The binder covers a mostly helical surface of a DNA-directed DNA polymerase from Methanosarcina, where exposed hydrophobic side chains lie among acidic and basic ones.

Target sequence: MLLKQLANGLDFEELVEKESVKSISRHGTFAEDTDDPVKVSGSLDLLIESVHGSLMKHSFLFKTVTLTVRFEDFSTYTRSRTLSIWTSDVFVIKRTAMQLLSEFTGRRKFRLVGVGVTKLRERDERQTLITDFP

The starting design is a 93-residue minibinder: MKKSDFKMSEVEFFFSKDGIDKIKEKDKYPYLPSENQLLSLFILLIITLAREEDLSKEEKKKNFEDLVKYFKSRGLSDEIINKLKEFFKELIQ

Modelled complex:
Amino acid sequence: MLLKQLANGLDFEELVEKESVKSISRHGTFAEDTDDPVKVSGSLDLLIESVHGSLMKHSFLFKTVTLTVRFEDFSTYTRSRTLSIWTSDVFVIKRTAMQLLSEFTGRRKFRLVGVGVTKLRERDERQTLITDFP
Amino acid sequence: MKKSDFKMSEVEFFFSKDGIDKIKEKDKYPYLPSENQLLSLFILLIITLAREEDLSKEEKKKNFEDLVKYFKSRGLSDEIINKLKEFFKELIQ
Repeated sequence: MLLKQLANGLDFEELVEKESVKSISRHGTFAEDTDDPVKVSGSLDLLIESVHGSLMKHSFLFKTVTLTVRFEDFSTYTRSRTLSIWTSDVFVIKRTAMQLLSEFTGRRKFRLVGVGVTKLRERDERQTLITDFP
Repeated sequence: MKKSDFKMSEVEFFFSKDGIDKIKEKDKYPYLPSENQLLSLFILLIITLAREEDLSKEEKKKNFEDLVKYFKSRGLSDEIINKLKEFFKELIQ
């Protein structure tokens, strides 16, 4: 994870981790502001994998994906999308985050990107096992 | 004052024949070596293709088939490819 983050231009010191019963989010500041979609999508990919790792660690499902972007002029935007289903699928996080990212058109350089999930609940795997044993 | 939406024009470039050929030049993108690193980029490419105003639905489908061949050549599993196919179908409905 950390070596790949360096390869995508993210600074270790700027990688922010936030976990709570209400949300899990990760942010990163580029060492150099960038408009390269390969770097931006690659960096978000790494952040999404970190969010997903925390979901798996806590056995959480989520319903809302949130994207944060900050541009070179420090303007900051947050976009969210609430899904119709509860899920823990990393592909759903990736496609939703990329759809939100694609709403930003133009040529301004990104300074920071962030991704998170909200509307969390615990996965009920233990109740399934209990009902299997009379 | 510039009131155009933000554009990720390099992503839009990837749908042209020249752009697809440049993505295949793996030396240009040495920092994205794994399936996980490429997946978000490929998702972004699919979104950009789906939004292309100058292509018909059938032309989008043909271009997507070329992207699938490329994705397979980059080592994406059949499972992931099937997820990308279903996502693309949702986007062009």

All structures and binding effects here are computed predictions, with no experimental measurement behind them. Each round makes substitutions in the template, meaning the best binder so far, and "position" always refers to the binder.

## Round 1: positions 41 and 51

Once L to V at position 41 and R to E at position 51 are made, predicted binding is severely undermined. In the template, these helix 3 residues touch target V38 and hydrogen-bond to target S102, respectively. The variant cannot be placed reliably, and neither substitution can be blamed alone.

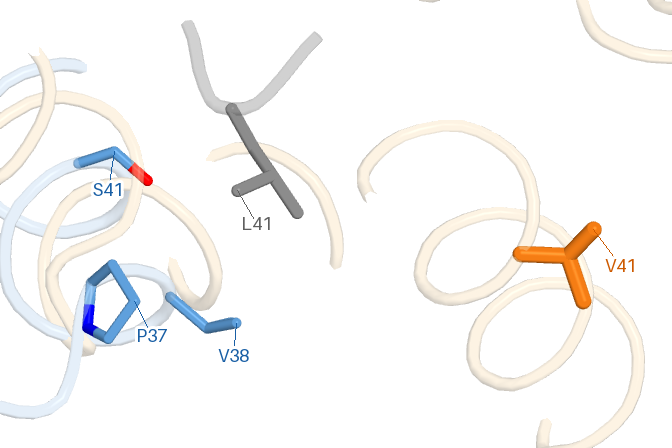
L to V at position 41, overlaid on the template pose near target P37, V38 and S41, with the old side chain gray, the new one orange and target residues blue. In every panel, a dashed line is a polar contact in that particular model; the text follows the consensus of the predictions, so the two can differ.

## Round 2: positions 41 and 43

L to F at position 41 with I to L at position 43 is predicted to enhance affinity. Binder F41 reaches target P37 as well as V38, while binder L43 keeps the contacts with target F91, K94, R95 and M98. The pose shifts, bringing binder M8 against target F110 and binder Q37 against target G42, whose backbone it hydrogen-bonds. The larger ring may cover more hydrophobic surface, though its effect is not isolated. Both substitutions enter the template.

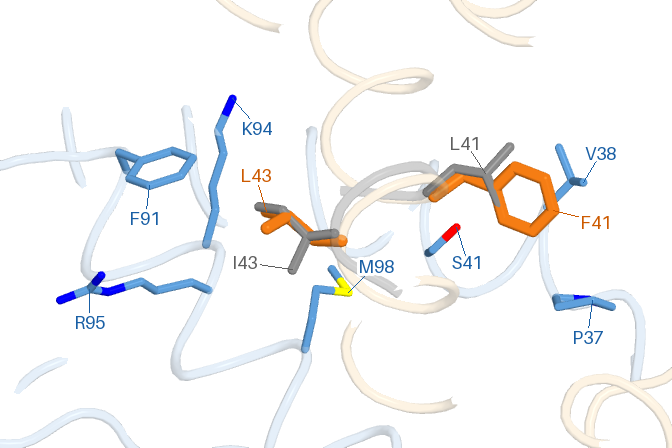
L to F at position 41 and I to L at position 43, with target P37, V38, F91 and M98.

## Round 3: position 87

With F to M at position 87, the design is predicted to underperform the template. The helix 5 ring rests on target R95 and Q99. Methionine keeps only R95, which binder L43 no longer touches, so the rigid ring may also support neighbouring packing.

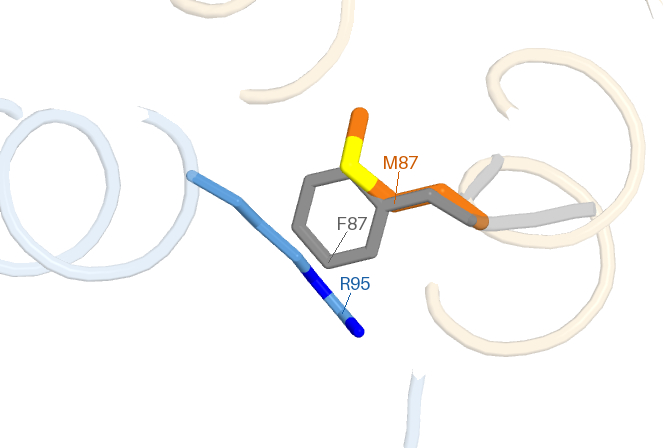
F to M at position 87 beside target R95, with the old binder overlaid on the new pose.

## Round 4: position 9

Making S to V at position 9 greatly weakens the modelled interaction. This loop serine only grazes target T105, G106 and R107, yet the variant has no dependable pose. The contacts do not explain the loss.

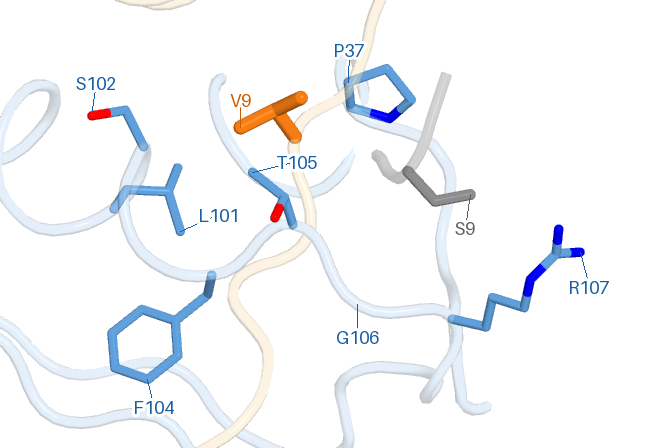
S to V at position 9, overlaid on the template pose near target T105, G106 and R107.

## Round 5: position 8

M to V at position 8 is computed to reduce affinity sharply. The loop methionine lies against target P37, L101 and F110 and shares a backbone hydrogen bond with target D35. The variant docks uncertainly, perhaps because short, branched valine cannot span that patch.

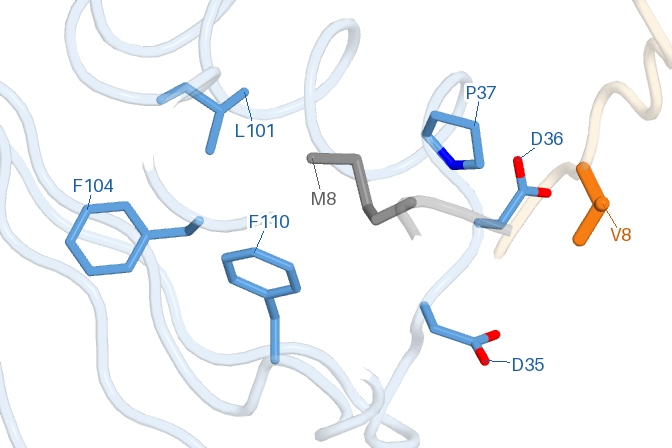
M to V at position 8, overlaid on the template pose near target D35, P37, L101 and F110.

## Round 6: positions 7 and 36

K to Y at position 7 with N to F at position 36 falls far below the template in the prediction. The loop lysine forms a salt bridge with target D35, and the helix 3 asparagine hydrogen-bonds to target E49. Neither replacement can reproduce its predecessor's bond, which may be why no reliable complex emerges.

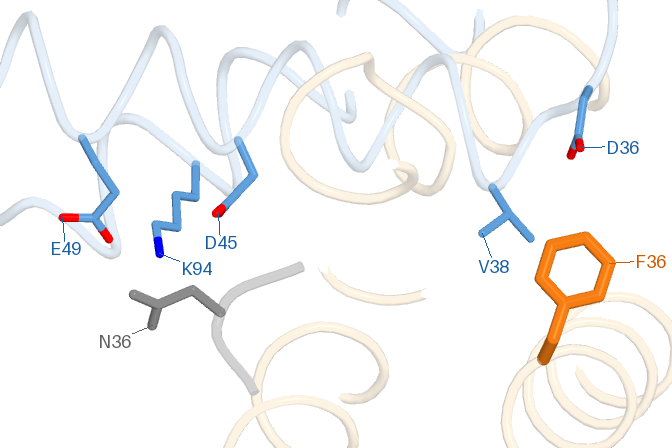
N to F at position 36, overlaid on the template pose near target D45, E49 and K94.

## Round 7: position 43

Once L to Q at position 43 is made, predicted binding is much weaker. Leucine nestles among target F91, K94, R95 and M98, whereas the variant finds no convincing placement. Lysine and arginine have long hydrocarbon stems, so this site is probably too greasy for a polar amide.

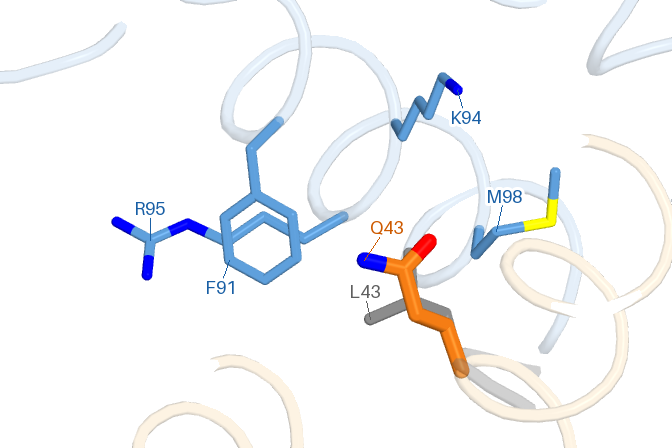
L to Q at position 43, overlaid on the template pose among target F91, K94, R95 and M98.

## Round 8: positions 40 and 41

S to V at position 40 with F to E at position 41 greatly reduces expected affinity. No trustworthy pose results. Valine lacks the hydroxyl for bonding to target D45, and glutamate puts charge where the ring covers target P37 and V38. Either could be responsible.

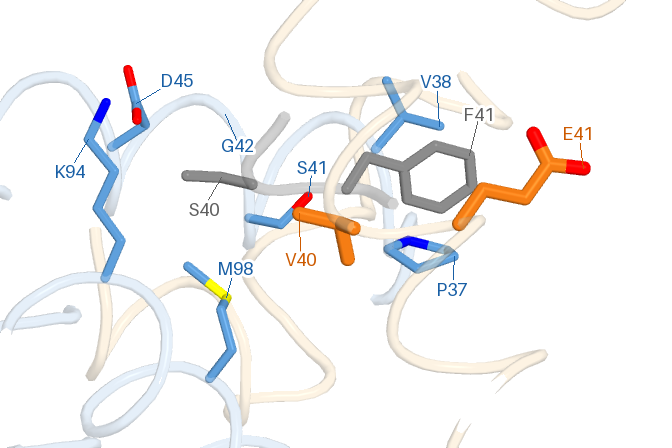
S to V at position 40 and F to E at position 41, overlaid on the template pose near target P37, V38 and D45.

## Round 9: positions 40 and 44

S to D at position 40 with L to E at position 44 is predicted to trail the template by a wide margin. The variant's placement is uncertain. Aspartate may repel target D45, the serine's partner, while glutamate replaces a leucine lying against target L101 and S102, where burying charge is probably costly.

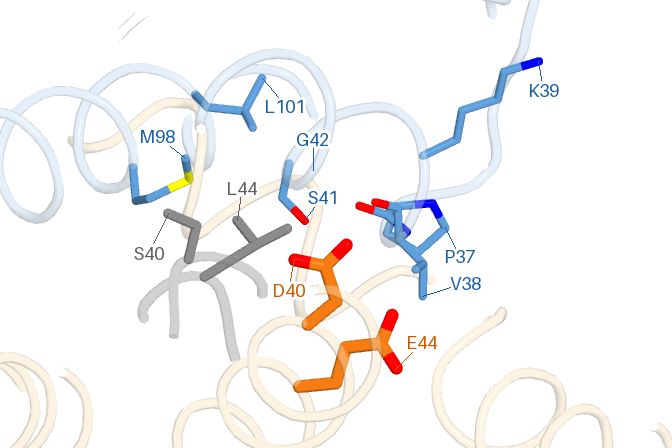
S to D at position 40 and L to E at position 44, overlaid on the template pose near target S41, M98 and L101.

## Round 10: position 39

Once L to E at position 39 is made, the modelled interaction is strengthened. Glutamate keeps this helix 3 position's contact with target F91 and adds a salt bridge to target K94. That pairing apparently outweighs the lost contacts of binder M8 with target F110 and binder Q37 with target L46. E39 joins the template.

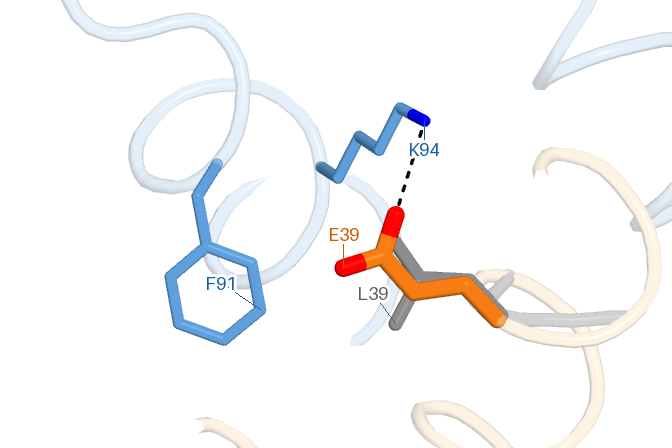
L to E at position 39, with target F91 and K94.

## Round 11: positions 23 and 40

I to V at position 23 with S to T at position 40 lowers predicted affinity steeply. Position 23, in helix 2, has no lasting target contact either way. Threonine keeps serine's hydrogen bond to target D45 and also touches target S41 and M98, so the contacts leave the drop unexplained.

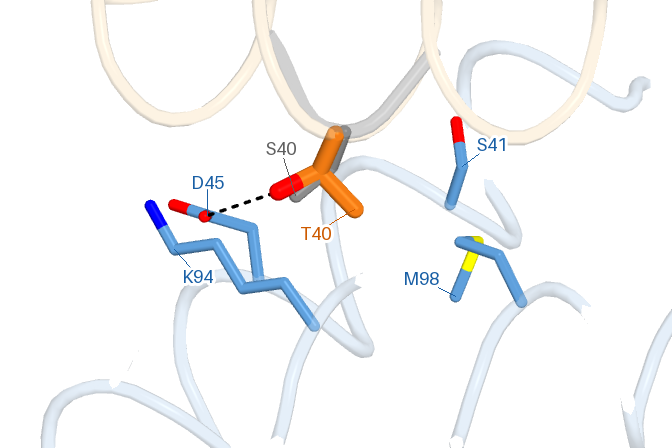
S to T at position 40, with target S41, D45, K94 and M98.

## Round 12: position 51

With R to K at position 51, the design roughly matches the template in predicted binding. Arginine hydrogen-bonds to target S102 but sits near the positive target R81. In a shifted pose, lysine bonds to both the side chain and backbone of that serine. Either seems adequate, and the template keeps arginine.

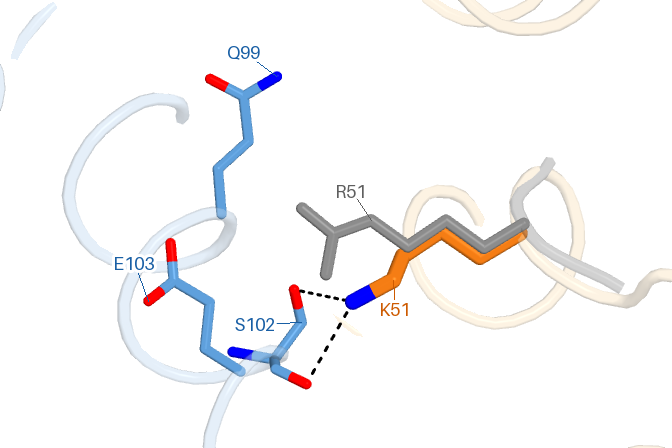
R to K at position 51, with target Q99, S102 and E103.

## Round 13: position 7

After K to E at position 7, predicted binding stays about level. The loop lysine has no persistent target contact in the current template, and glutamate makes none either, which may explain why charge reversal is tolerated. The pose shifts, and the substitution is not kept.

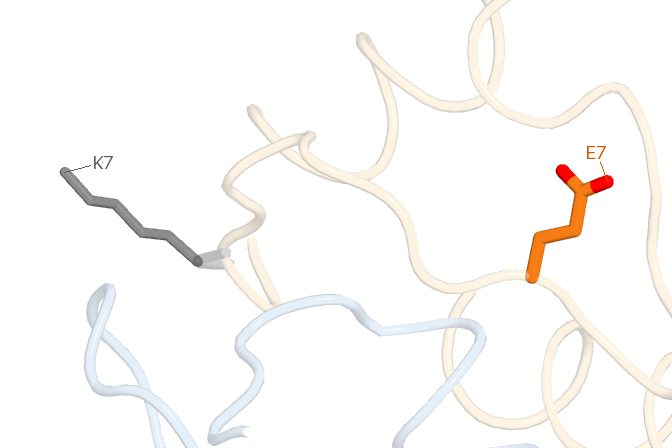
K to E at position 7, with the old binder overlaid on the new pose and no target residue near enough to draw.

## Round 14: position 36

N to S at position 36 is computed to be roughly neutral for affinity. Asparagine hydrogen-bonds to target E49, while serine bonds to target D45, E49 and K94. Extra polar bonds may gain little because they replace bonds to water. The template is unchanged.

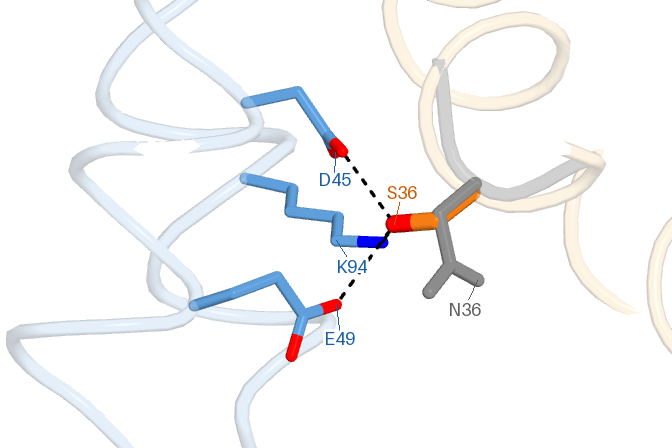
N to S at position 36, with target D45, E49 and K94.

## Round 15: positions 2 and 43

K to E at position 2 with L to Y at position 43 is predicted to underperform the template badly. Neither residue at loop position 2 holds a target contact. Tyrosine keeps target K94, R95 and M98, but the pose shifts and both it and binder L84 lose target F91. The ring may be too bulky, though it is not tested alone.

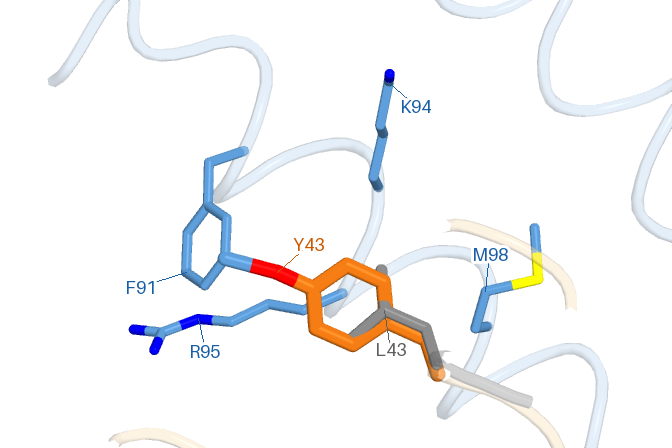
L to Y at position 43, with target F91, K94, R95 and M98.

## Round 16: positions 9 and 47

Once S to G at position 9 and I to S at position 47 are made, modelled binding is greatly weakened. Position 9 goes from no stable contact to brushing target D36. Position 47, in helix 3, keeps target Q99 but loses M98, and the shifted binder drops its hydrogen bonds to target E49 and G42. Lost hydrophobic cover or a looser loop could contribute.

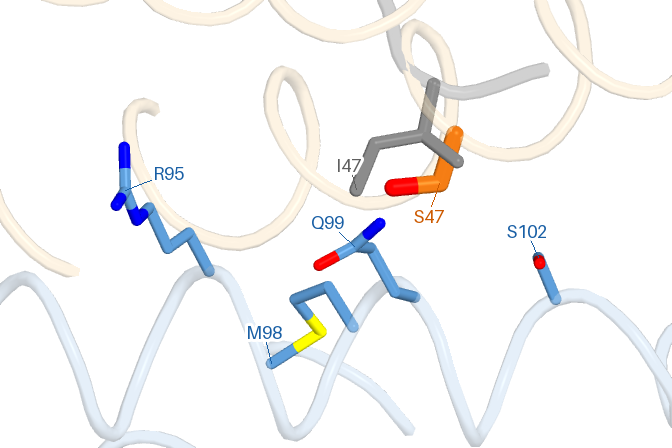
I to S at position 47, with target R95, M98, Q99 and S102.

## Round 17: position 37

Q to M at position 37 reduces predicted affinity. The helix 3 glutamine touches target G42 and D45 and hydrogen-bonds to the G42 backbone, while methionine only rests against G42. The pose shifts and binder N36 loses target E49. New loop contacts with target D35 and D36 apparently cannot make up for the missing amide.

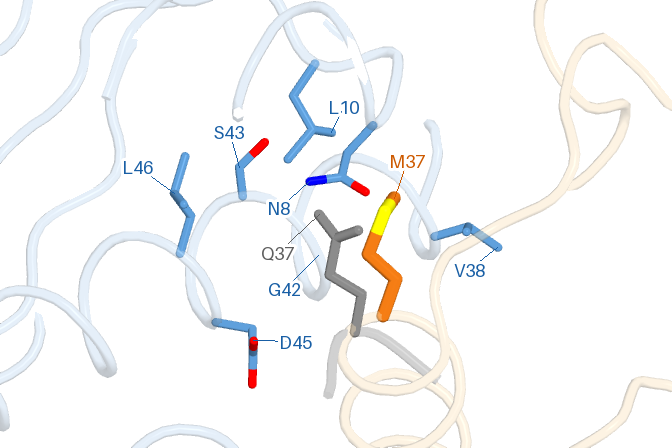
Q to M at position 37, with target G42, D45 and L46.

## Round 18: positions 37 and 40

Q to M at position 37 with S to T at position 40 falls short of the template in computed binding. Methionine touches target G42 and L46, and threonine bonds to the backbone of target S41. The hydrogen bonds from positions 36, 37 and 40 to target E49, G42 and D45 disappear, which plausibly outweighs the added packing.

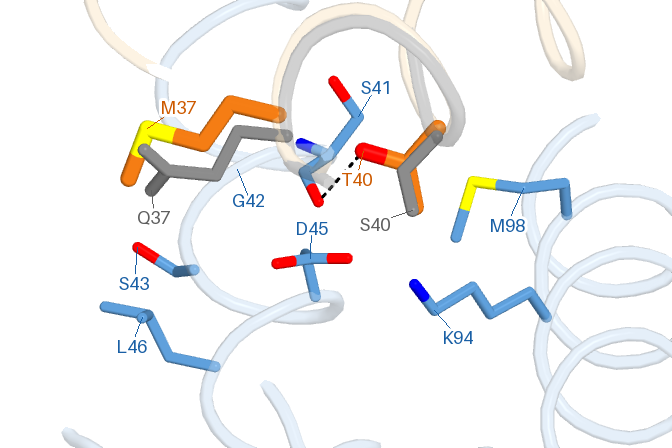
Q to M at position 37 and S to T at position 40, with target S41, G42, D45 and L46.

## What this target wants

The best design carries L to F at position 41, I to L at position 43 and L to E at position 39. It has a confidently modelled interface and is predicted to bind far better than the start.

Final sequence: MKKSDFKMSEVEFFFSKDGIDKIKEKDKYPYLPSENQLESFFLLLIITLAREEDLSKEEKKKNFEDLVKYFKSRGLSDEIINKLKEFFKELIQ

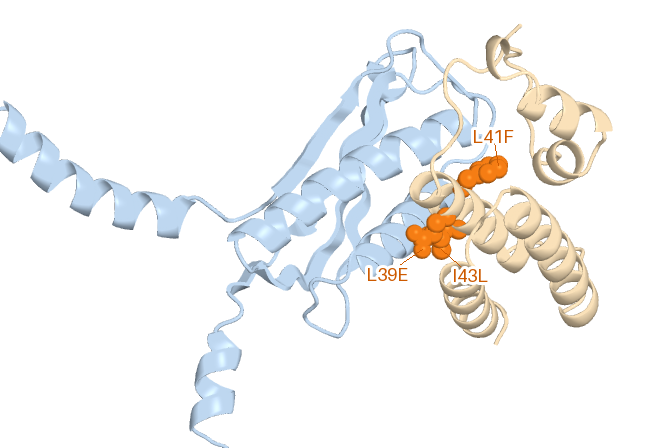
The final complex, with the target pale blue, the binder pale orange and side chains that differ from the start as orange spheres.

The predictions favor an interface carried by binder helix 3, with hydrophobic side chains at its centre: F41 on target P37 and V38, L43 between target F91 and M98, L44 on target L101, and I47 on target M98. Around them, they favor matched polar groups: binder E39 for target K94, binder Q37 for the target G42 backbone, and binder S40 for target D45. Position 36 accepts asparagine or serine, and position 51 arginine or lysine. Beyond that helix, phenylalanine is preferred to methionine at position 87, beside target R95.

The predictions argue against valine at loop positions 8 and 9, glutamine at 43 and methionine at 37. Acids at 40, 41 and 44, tyrosine at 43 and serine at 47 also look unfavorable, although each is tested only alongside another substitution.